Recognition of chemotaxis protein CheX by an antibody Fv

The target was chemotaxis protein CheX: MTDDTASFELPKIMKVDDCETLHGFLAGAQGKHIAFDCSAVERLSGLSAQILVMAAGVWRGQSLDVTFGSPSDGFAQSVTMLGLNDLLFPDQVTA

The starting binder was an antibody Fv: VH: QVQLVQSGAEVKKPGASVKVSCKAFGYTFLDYYMHWVRQAPGQGLEWVGWIALFFGFTNYAQKFQGRVTMTRDTSISTAYMELSRLRSDDTAVYYCARQLVNRKELDIWGQGTMVTVSS VL: DIQMTQSPSSVSASVGDRVTIACRASESRIKALNWYQQRPGKAPQLLIYAASNLQSGVPSRFSGSGSGTDFTLTINSLQPEDFATYYCQQMHKPPYTFGGGTKLEIK

Computed backbone of the complex, before any changes:
């Protein structure tokens, strides 16, 4: 048995269409681990951050991993400014 | 006040469908799963499934797979459970109950909806 | 599927008694073990979550213990309003199964 991981590259700035794309990705990734590539992120809006927080909550609640890898300065600053470090990076080393 | 208010009792014939609603008050609807649990007269509790209200994703007990559909309308903070191809042993009280996505308990329950399936 | 076996199926006790209800899971490593109280004609209400945590507003005479496969609900100094049926539930993995229930009669 292999543990499947689904990967998603976050855009520089997530617009409404990107949020719809992310929802479709998550629907197809149900039952799989998720690896987000955060390297291109320039800024996270409150809505895009909410989607990520909820994805982490739902997946981790089902004993599936969610990682936020290669965080750019823009990603890290946004997460800090929104007060979301503990929610997204609770007690694990980020990739 | 935090509460879940369900739709009224239903009487159905075998082969029909029923759709029960569960409206949430006093809290952030999208932060939760909504579970559905049923109880046949004089019997125990049976888990039917959940819907993750933010995303609309569902997980059903295998017994109901193919006959149950759980949906929600986020604009009115309402969850729905539809059960099709009803039979007499579907007669039960159907409860909705919430679970915060980071928790593992059902802390608030609706009042229940009696569904009677009789020939 | 994780089966939850509750015992006893019923118990009759007097006001002031100590009552213990057992719940056994068919698989080990259960942490998300919940207890609910259901009064006649009413919806279930959460009493205990994660085996031993008392829900807000629940009297301190209720307590939960156990881990792994064997769990216990204890009611100290039974009161008339404790007449109800009690259910355990695992939320370790779907389907989130309940025990068969324990009916507690006061007298």
């Amino acid at each position: 048995m292999t543990d499947d991981t689904a990967s998603f590259e976050l855009p520089k700035i997530m617009k409404v269409d990107d949020c719809e794309t992310l929802h479709g990705f998550l629907a197809g990734a149900q039952g799989k681990h998720i690896a987000f590539d955060c390297s291109a992120v320039e800024r996270l809006s409150g809505l895009s951050a909410q989607i990520l927080v909820m994805a982490a909550g739902v997946w981790r609640g089902q004993s599936l991993d969610v990682t936020f890898g290669s965080p750019s300065d823009g990603f890290a600053q946004s997460v800090t400014m929104l007060g979301l470090n503990d929610l997204l990076f609770p007690d694990q080393v980020t990739a | 006040q935090v509460q879940l208010v369900q739709s009224g009792a239903e009487v159905k014939k075998p082969g029909a469908s029923v759709k029960v609603s569960c409206k949430a008050f006093g809290y952030t609807f999208l932060d939760y799963y909504m579970h559905w649990v049923r109880q046949a007269p004089g019997q125990g509790l049976e888990w039917v499934g959940w819907i993750a209200l933010f995303f609309g994703f569902t997980n059903y007990a295998q017994k109901f797979q193919g006959r149950v559909t759980m949906t929600r309308d986020t604009s009115i903070s309402t969850a729905y459970m539809e059960l099709s191809r009803l039979r007499s042993d579907d007669t039960a009280v159907y409860y909705c109950a919430r679970q915060l996505v980071n928790r593992k308990e059902l802390d608030i329950w609706g009042q229940g909806t009696m569904v009677t399936v009789s020939s | 599927d994780i089966q939850m076996t509750q015992s006893p199926s019923s118990v009759s006790a007097s006001v002031g008694d100590r009552v213990t209800i057992a719940c056994r899971a068919s698989e080990s490593r259960i942490k998300a073990l919940n207890w609910y109280q259901q009064r006649p004609g009413k919806a279930p209400q959460l009493l205990i979550y994660a085996a031993s945590n008392l829900q807000s507003g629940v009297p301190s005479r209720f307590s939960g213990s156990g881990s792994g496969t064997d769990f216990t609900l204890t009611i100290n100094s039974l009161q008339p309003e404790d007449f109800a049926t009690y259910y355990c539930q695992q939320m370790h993995k779907p389907p989130y199964t309940f025990g068969g229930g324990t009916k507690l009669e006061i007298k």

Residues are numbered sequentially along each chain, not by an antibody scheme. All structures and outcomes were computed rather than measured, each effect being judged by comparing predicted interfaces.

The site was a largely helical surface, formed by target residues between H23 and Q30 and between Q50 and S63. The second heavy-chain CDR loop laid three phenylalanines across it. Heavy-chain F54 met target Q50, I51 and M54; heavy-chain F55 met target L26, M54, A55 and V58; and heavy-chain F57 met target L26, A27, Q30 and W59. Nearby, heavy-chain V101 touched target M54, heavy-chain Y33 and W50 engaged target Q62, and heavy-chain K104 hydrogen-bonded to the backbone of target G61.

The first candidate, heavy-chain F55Y, was predicted to be strongly affinity-lowering. The phenylalanine had rested among nonpolar target side chains while its backbone hydrogen-bonded to target H23. With tyrosine, the complex could not be modelled reliably. The added hydroxyl may have been costly to bury in such surroundings, and the starting design was retained.

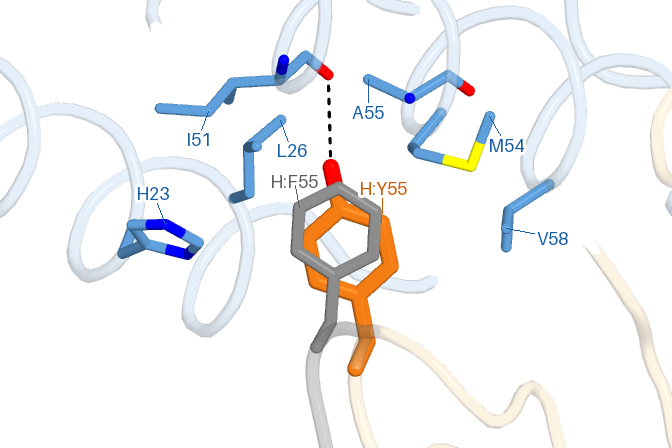
Heavy-chain F55Y is shown with the old side chain in gray, the new one in orange, and target H23, L26, I51, M54, A55 and V58 in blue. Dashes in these pictures mark polar contacts in a single prediction; the discussion ignores those that don't recur across predictions.

Heavy-chain L106I, when placed in the starting design, left predicted binding about where it was. Neither leucine nor its isomer made a persistent contact with the target, which was consistent with a position tolerant of a small change in shape. The mutation was not kept.

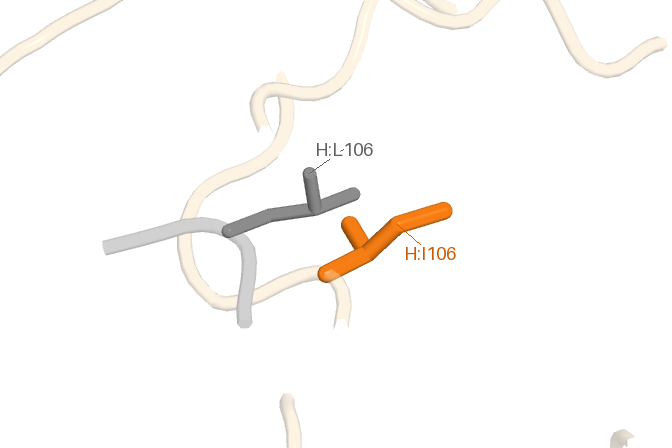
Heavy-chain L106I is shown, with no target residue near enough to draw.

The binder bearing heavy-chain W50L was predicted to underperform the starting design by a wide margin. The broad indole ring had lain against target Q62, whereas the leucine candidate found no dependable placement. A smaller, branched side chain probably could not replace that flat surface, and tryptophan stayed.

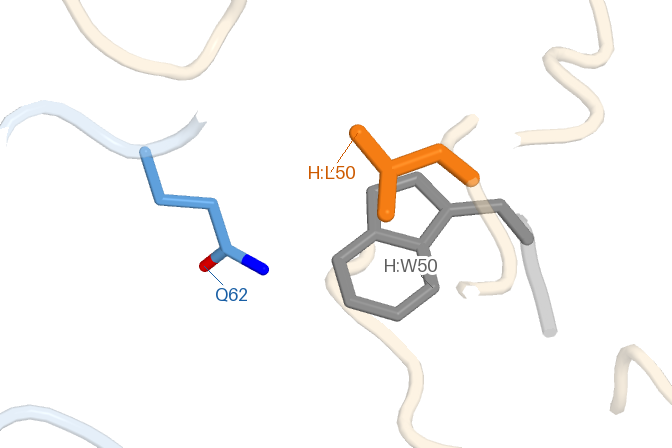
Heavy-chain W50L is shown beside target Q62.

Grafting heavy-chain R103E onto the starting design improved its predicted grip on the target. Neither arginine nor glutamate held a steady contact from this position in the third CDR loop, so the contacts did not explain the gain. The charge reversal may have acted on loop conformation or through longer-range electrostatics. This candidate became the best design so far.

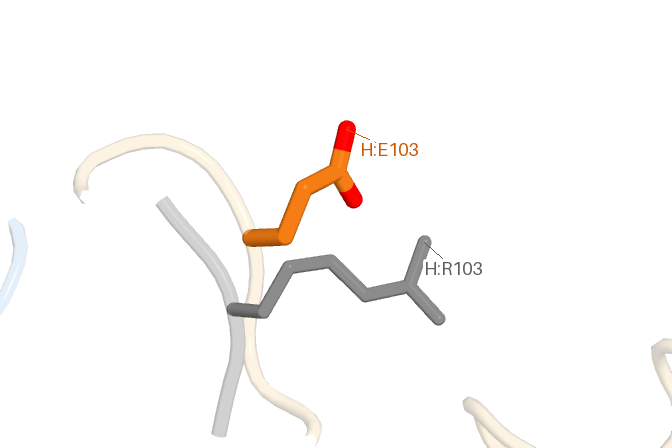
Heavy-chain R103E is shown, with no target residue within drawing range.

Once heavy-chain F57E was made, the binder was expected to grip far more loosely than the best design so far. The ring had covered target L26, A27, Q30 and W59, and no trustworthy arrangement emerged with glutamate. Putting a charge, which prefers water, against this mostly hydrophobic patch was the likely cause. The mutation was dropped.

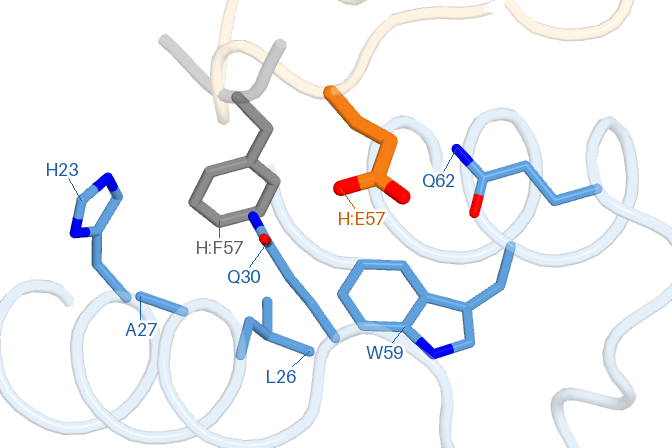
Heavy-chain F57E is shown with target H23, L26, A27, Q30, W59 and Q62.

Candidate heavy-chain F55I was computed to be sharply affinity-lowering relative to the best design so far. Phenylalanine had fitted against target H23, L26, M54, A55 and V58, but the isoleucine complex was too uncertain to interpret. Hydrophobicity alone seemed insufficient here, perhaps because a side chain branched near the backbone lacks the reach and flatness of a ring. Phenylalanine remained.

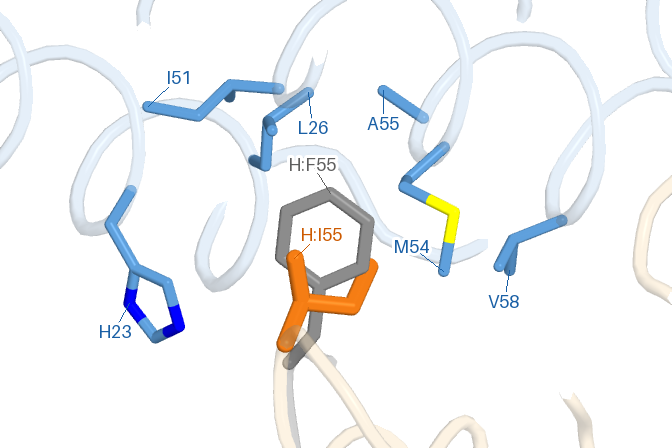
Heavy-chain F55I is shown among target H23, L26, I51, M54, A55 and V58.

Heavy-chain Y33F, when placed in the best design so far, shifted predicted binding favorably. This tyrosine in the first CDR loop had hydrogen-bonded to target Q62 in the starting model, but in the design carrying heavy-chain R103E its contact was with target V58. Phenylalanine preserved that nonpolar contact, suggesting that the hydroxyl was dispensable. Heavy-chain K104 also exchanged its hydrogen bond to the backbone of target G61 for one to target S63, which may have contributed. The mutation was carried forward with heavy-chain R103E.

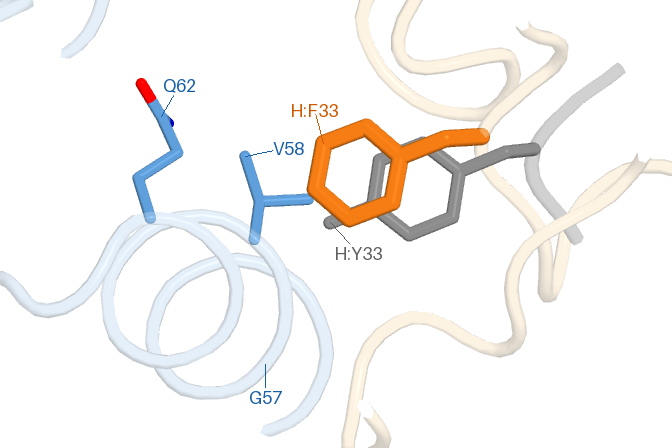
Heavy-chain Y33F is shown with target G57, V58 and Q62.

The binder bearing heavy-chain A52M underperformed the best design so far in the predictions. Both alanine and methionine touched target V58, but the neighboring contacts changed. Heavy-chain F55 gained target H23 while losing target V58, heavy-chain W50 lost target Q62, and heavy-chain V101 lost target G57. The longer side chain appeared to crowd a closely fitted region, and it was not retained.

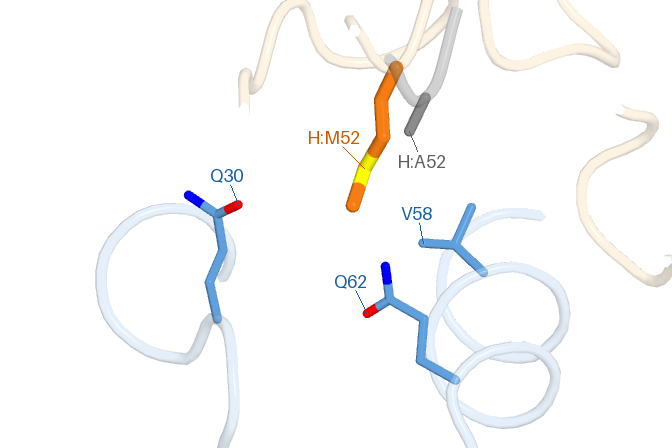
Heavy-chain A52M is shown with target Q30, V58 and Q62.

Grafting heavy-chain F55Y onto the best design so far, now carrying two mutations, greatly loosened its predicted grip. This time the contacts could be read. Tyrosine still lay against target L26, M54, A55 and V58, touched target H23, and hydrogen-bonded to the backbone of target I51 and A55, but its own backbone no longer bonded to target H23. The new bonds may not have repaid that loss and the cost of stripping water from the hydroxyl, since a helical backbone is already largely satisfied internally. The candidate was set aside.

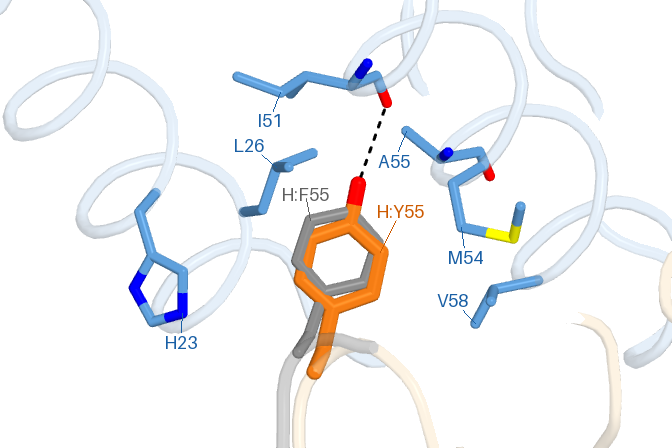
Heavy-chain F55Y is shown against target H23, L26, I51, M54, A55 and V58.

Once heavy-chain D31L was made, the modelled binder held the target much more loosely than the best design so far. Aspartate had only grazed target M54, and leucine made fuller contact with it. However, heavy-chain F55 traded its backbone hydrogen bond to target H23 for simple packing, and heavy-chain V101 lost target V58. The local gain seemed to come at the expense of the surrounding fit, and aspartate was kept.

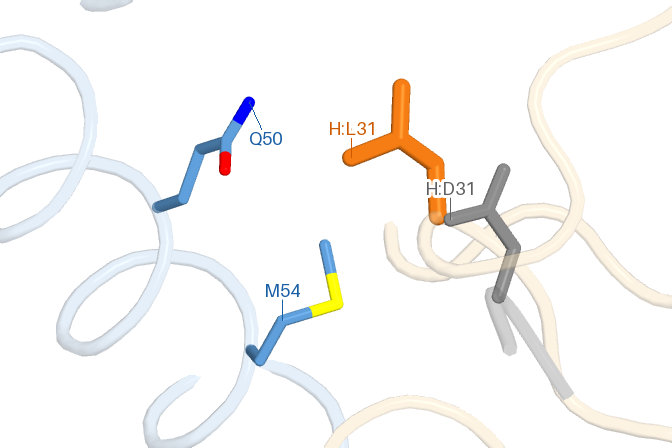
Heavy-chain D31L is shown near target Q50 and M54.

Candidate heavy-chain K104P was predicted to lower affinity greatly against the best design so far. Lysine had lain along target G61 and hydrogen-bonded to target S63. Proline made no lasting target contact, and heavy-chain F54 also lost target I51. Proline has neither reach nor a hydrogen-bond donor, and its constrained backbone may also have reshaped the third CDR loop. It was discarded.

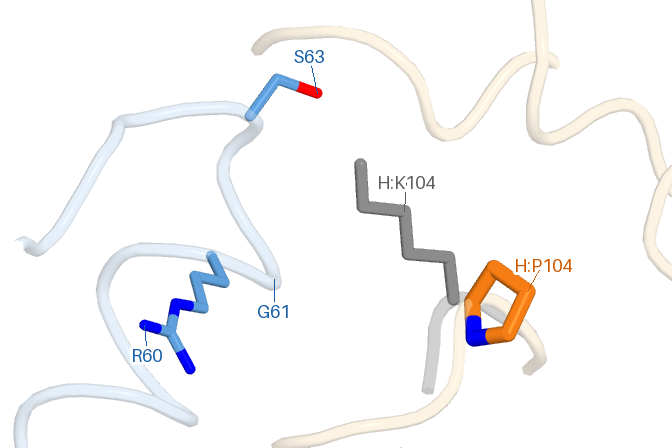
Heavy-chain K104P is shown with target R60, G61 and S63.

Heavy-chain K104R, when placed in the best design so far, moved computed binding in a favorable direction. Arginine kept the contacts with target G61 and S63 and added a hydrogen bond to the backbone of target R60. Its guanidinium group can donate in several directions, which plausibly suited the exposed carbonyls at the end of a helix. Target Q62 also gained a hydrogen bond from heavy-chain N59 and a contact with light-chain P94. The mutation joined the two already retained.

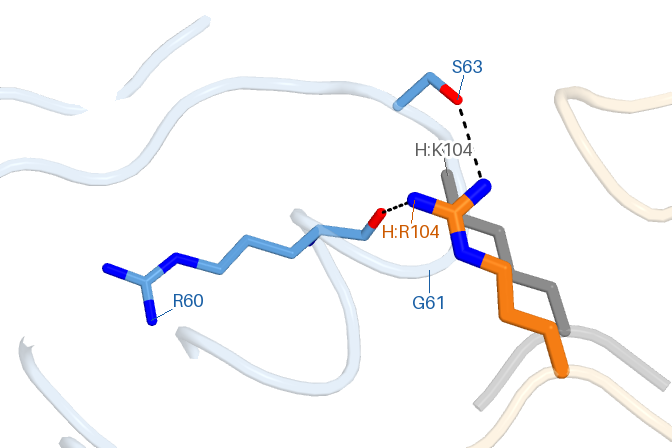
Heavy-chain K104R is shown with target R60, G61 and S63.

The binder bearing light-chain H92K was predicted to fall short of the best design so far. Histidine, in the third light-chain CDR loop, had hydrogen-bonded to target S63 through both backbone and side chain. Lysine kept only the backbone interaction, and heavy-chain R104 lost its bond to the same serine. A flexible positive side chain near that arginine may have unsettled their shared polar network, and histidine stayed.

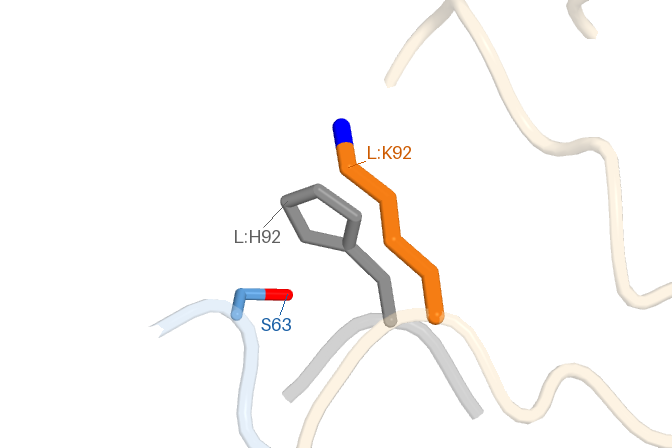
Light-chain H92K is shown beside target S63.

Grafting heavy-chain V101D onto the best design so far severely weakened its predicted grip. Valine, in the third CDR loop, had rested on target M54, whereas the aspartate complex could not be placed with any assurance. A carboxylate was probably ill suited to this nonpolar face of the helix, where it would lose water without finding a polar partner. Valine was retained.

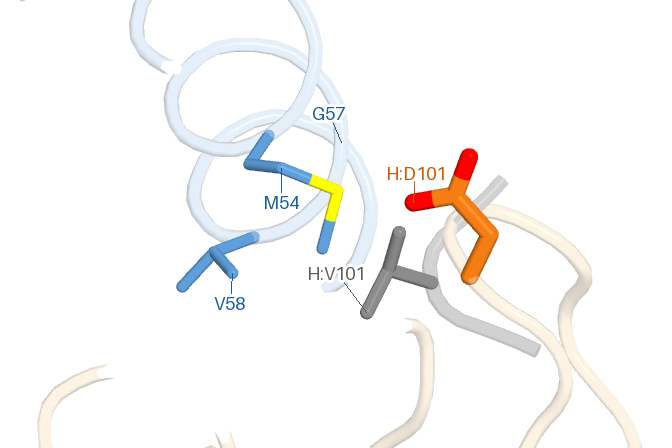
Heavy-chain V101D is shown superimposed on the pose of the earlier design, with target M54, G57 and V58.

Once heavy-chain W50Q was made, the binder was expected to grip more loosely than the best design so far. Glutamine merely brushed target Q62, where tryptophan had rested against it. Heavy-chain N59 lost its hydrogen bond to that residue, and heavy-chain F54 lost target I51. Together with the leucine result, this suggested that the large ring helped to seat target Q62 in a way that neither smaller side chain could. The mutation was not adopted.

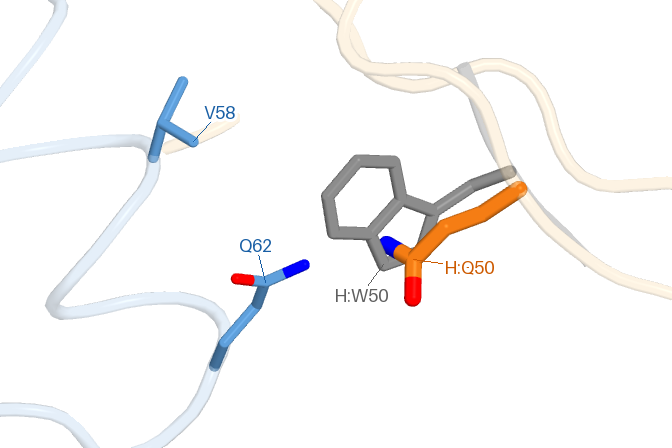
Heavy-chain W50Q is shown with target V58 and Q62.

The best design overall carried heavy-chain Y33F, R103E and K104R. It was predicted to bind far better than the starting design, and its interface was modelled with confidence. Its sequence was: VH: QVQLVQSGAEVKKPGASVKVSCKAFGYTFLDYFMHWVRQAPGQGLEWVGWIALFFGFTNYAQKFQGRVTMTRDTSISTAYMELSRLRSDDTAVYYCARQLVNERELDIWGQGTMVTVSS VL: DIQMTQSPSSVSASVGDRVTIACRASESRIKALNWYQQRPGKAPQLLIYAASNLQSGVPSRFSGSGSGTDFTLTINSLQPEDFATYYCQQMHKPPYTFGGGTKLEIK

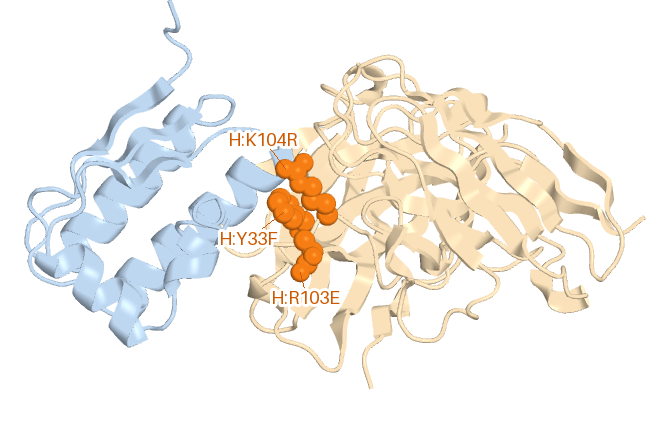
The whole final complex is shown with the target in pale blue, the binder in pale orange, and the side chains of heavy-chain Y33F, R103E and K104R as orange spheres.

The predictions favored a binder that covered the nonpolar helical surface of CheX with closely fitted hydrophobic side chains. Phenylalanines at heavy-chain positions 55 and 57 carried much of that contact, alongside heavy-chain F54, which was never varied. Heavy-chain F33 and the small A52 suited target V58, and heavy-chain V101 suited target M54. At the polar end of the helix, the preference was for the broad ring of heavy-chain W50 against target Q62, and for the hydrogen bonds of heavy-chain R104 and light-chain H92 around target S63. Glutamate was favored over arginine at heavy-chain position 103, although no direct contact accounted for it.

On the heavy chain, the predictions argued against a negative charge at positions 57 and 101, a hydroxyl or the loss of the ring at 55, smaller side chains at 50, added bulk at 52, leucine at 31 and proline at 104. Lysine was likewise disfavored at light-chain position 92. An extra local contact was not enough to improve predicted binding when the surrounding fit was disturbed.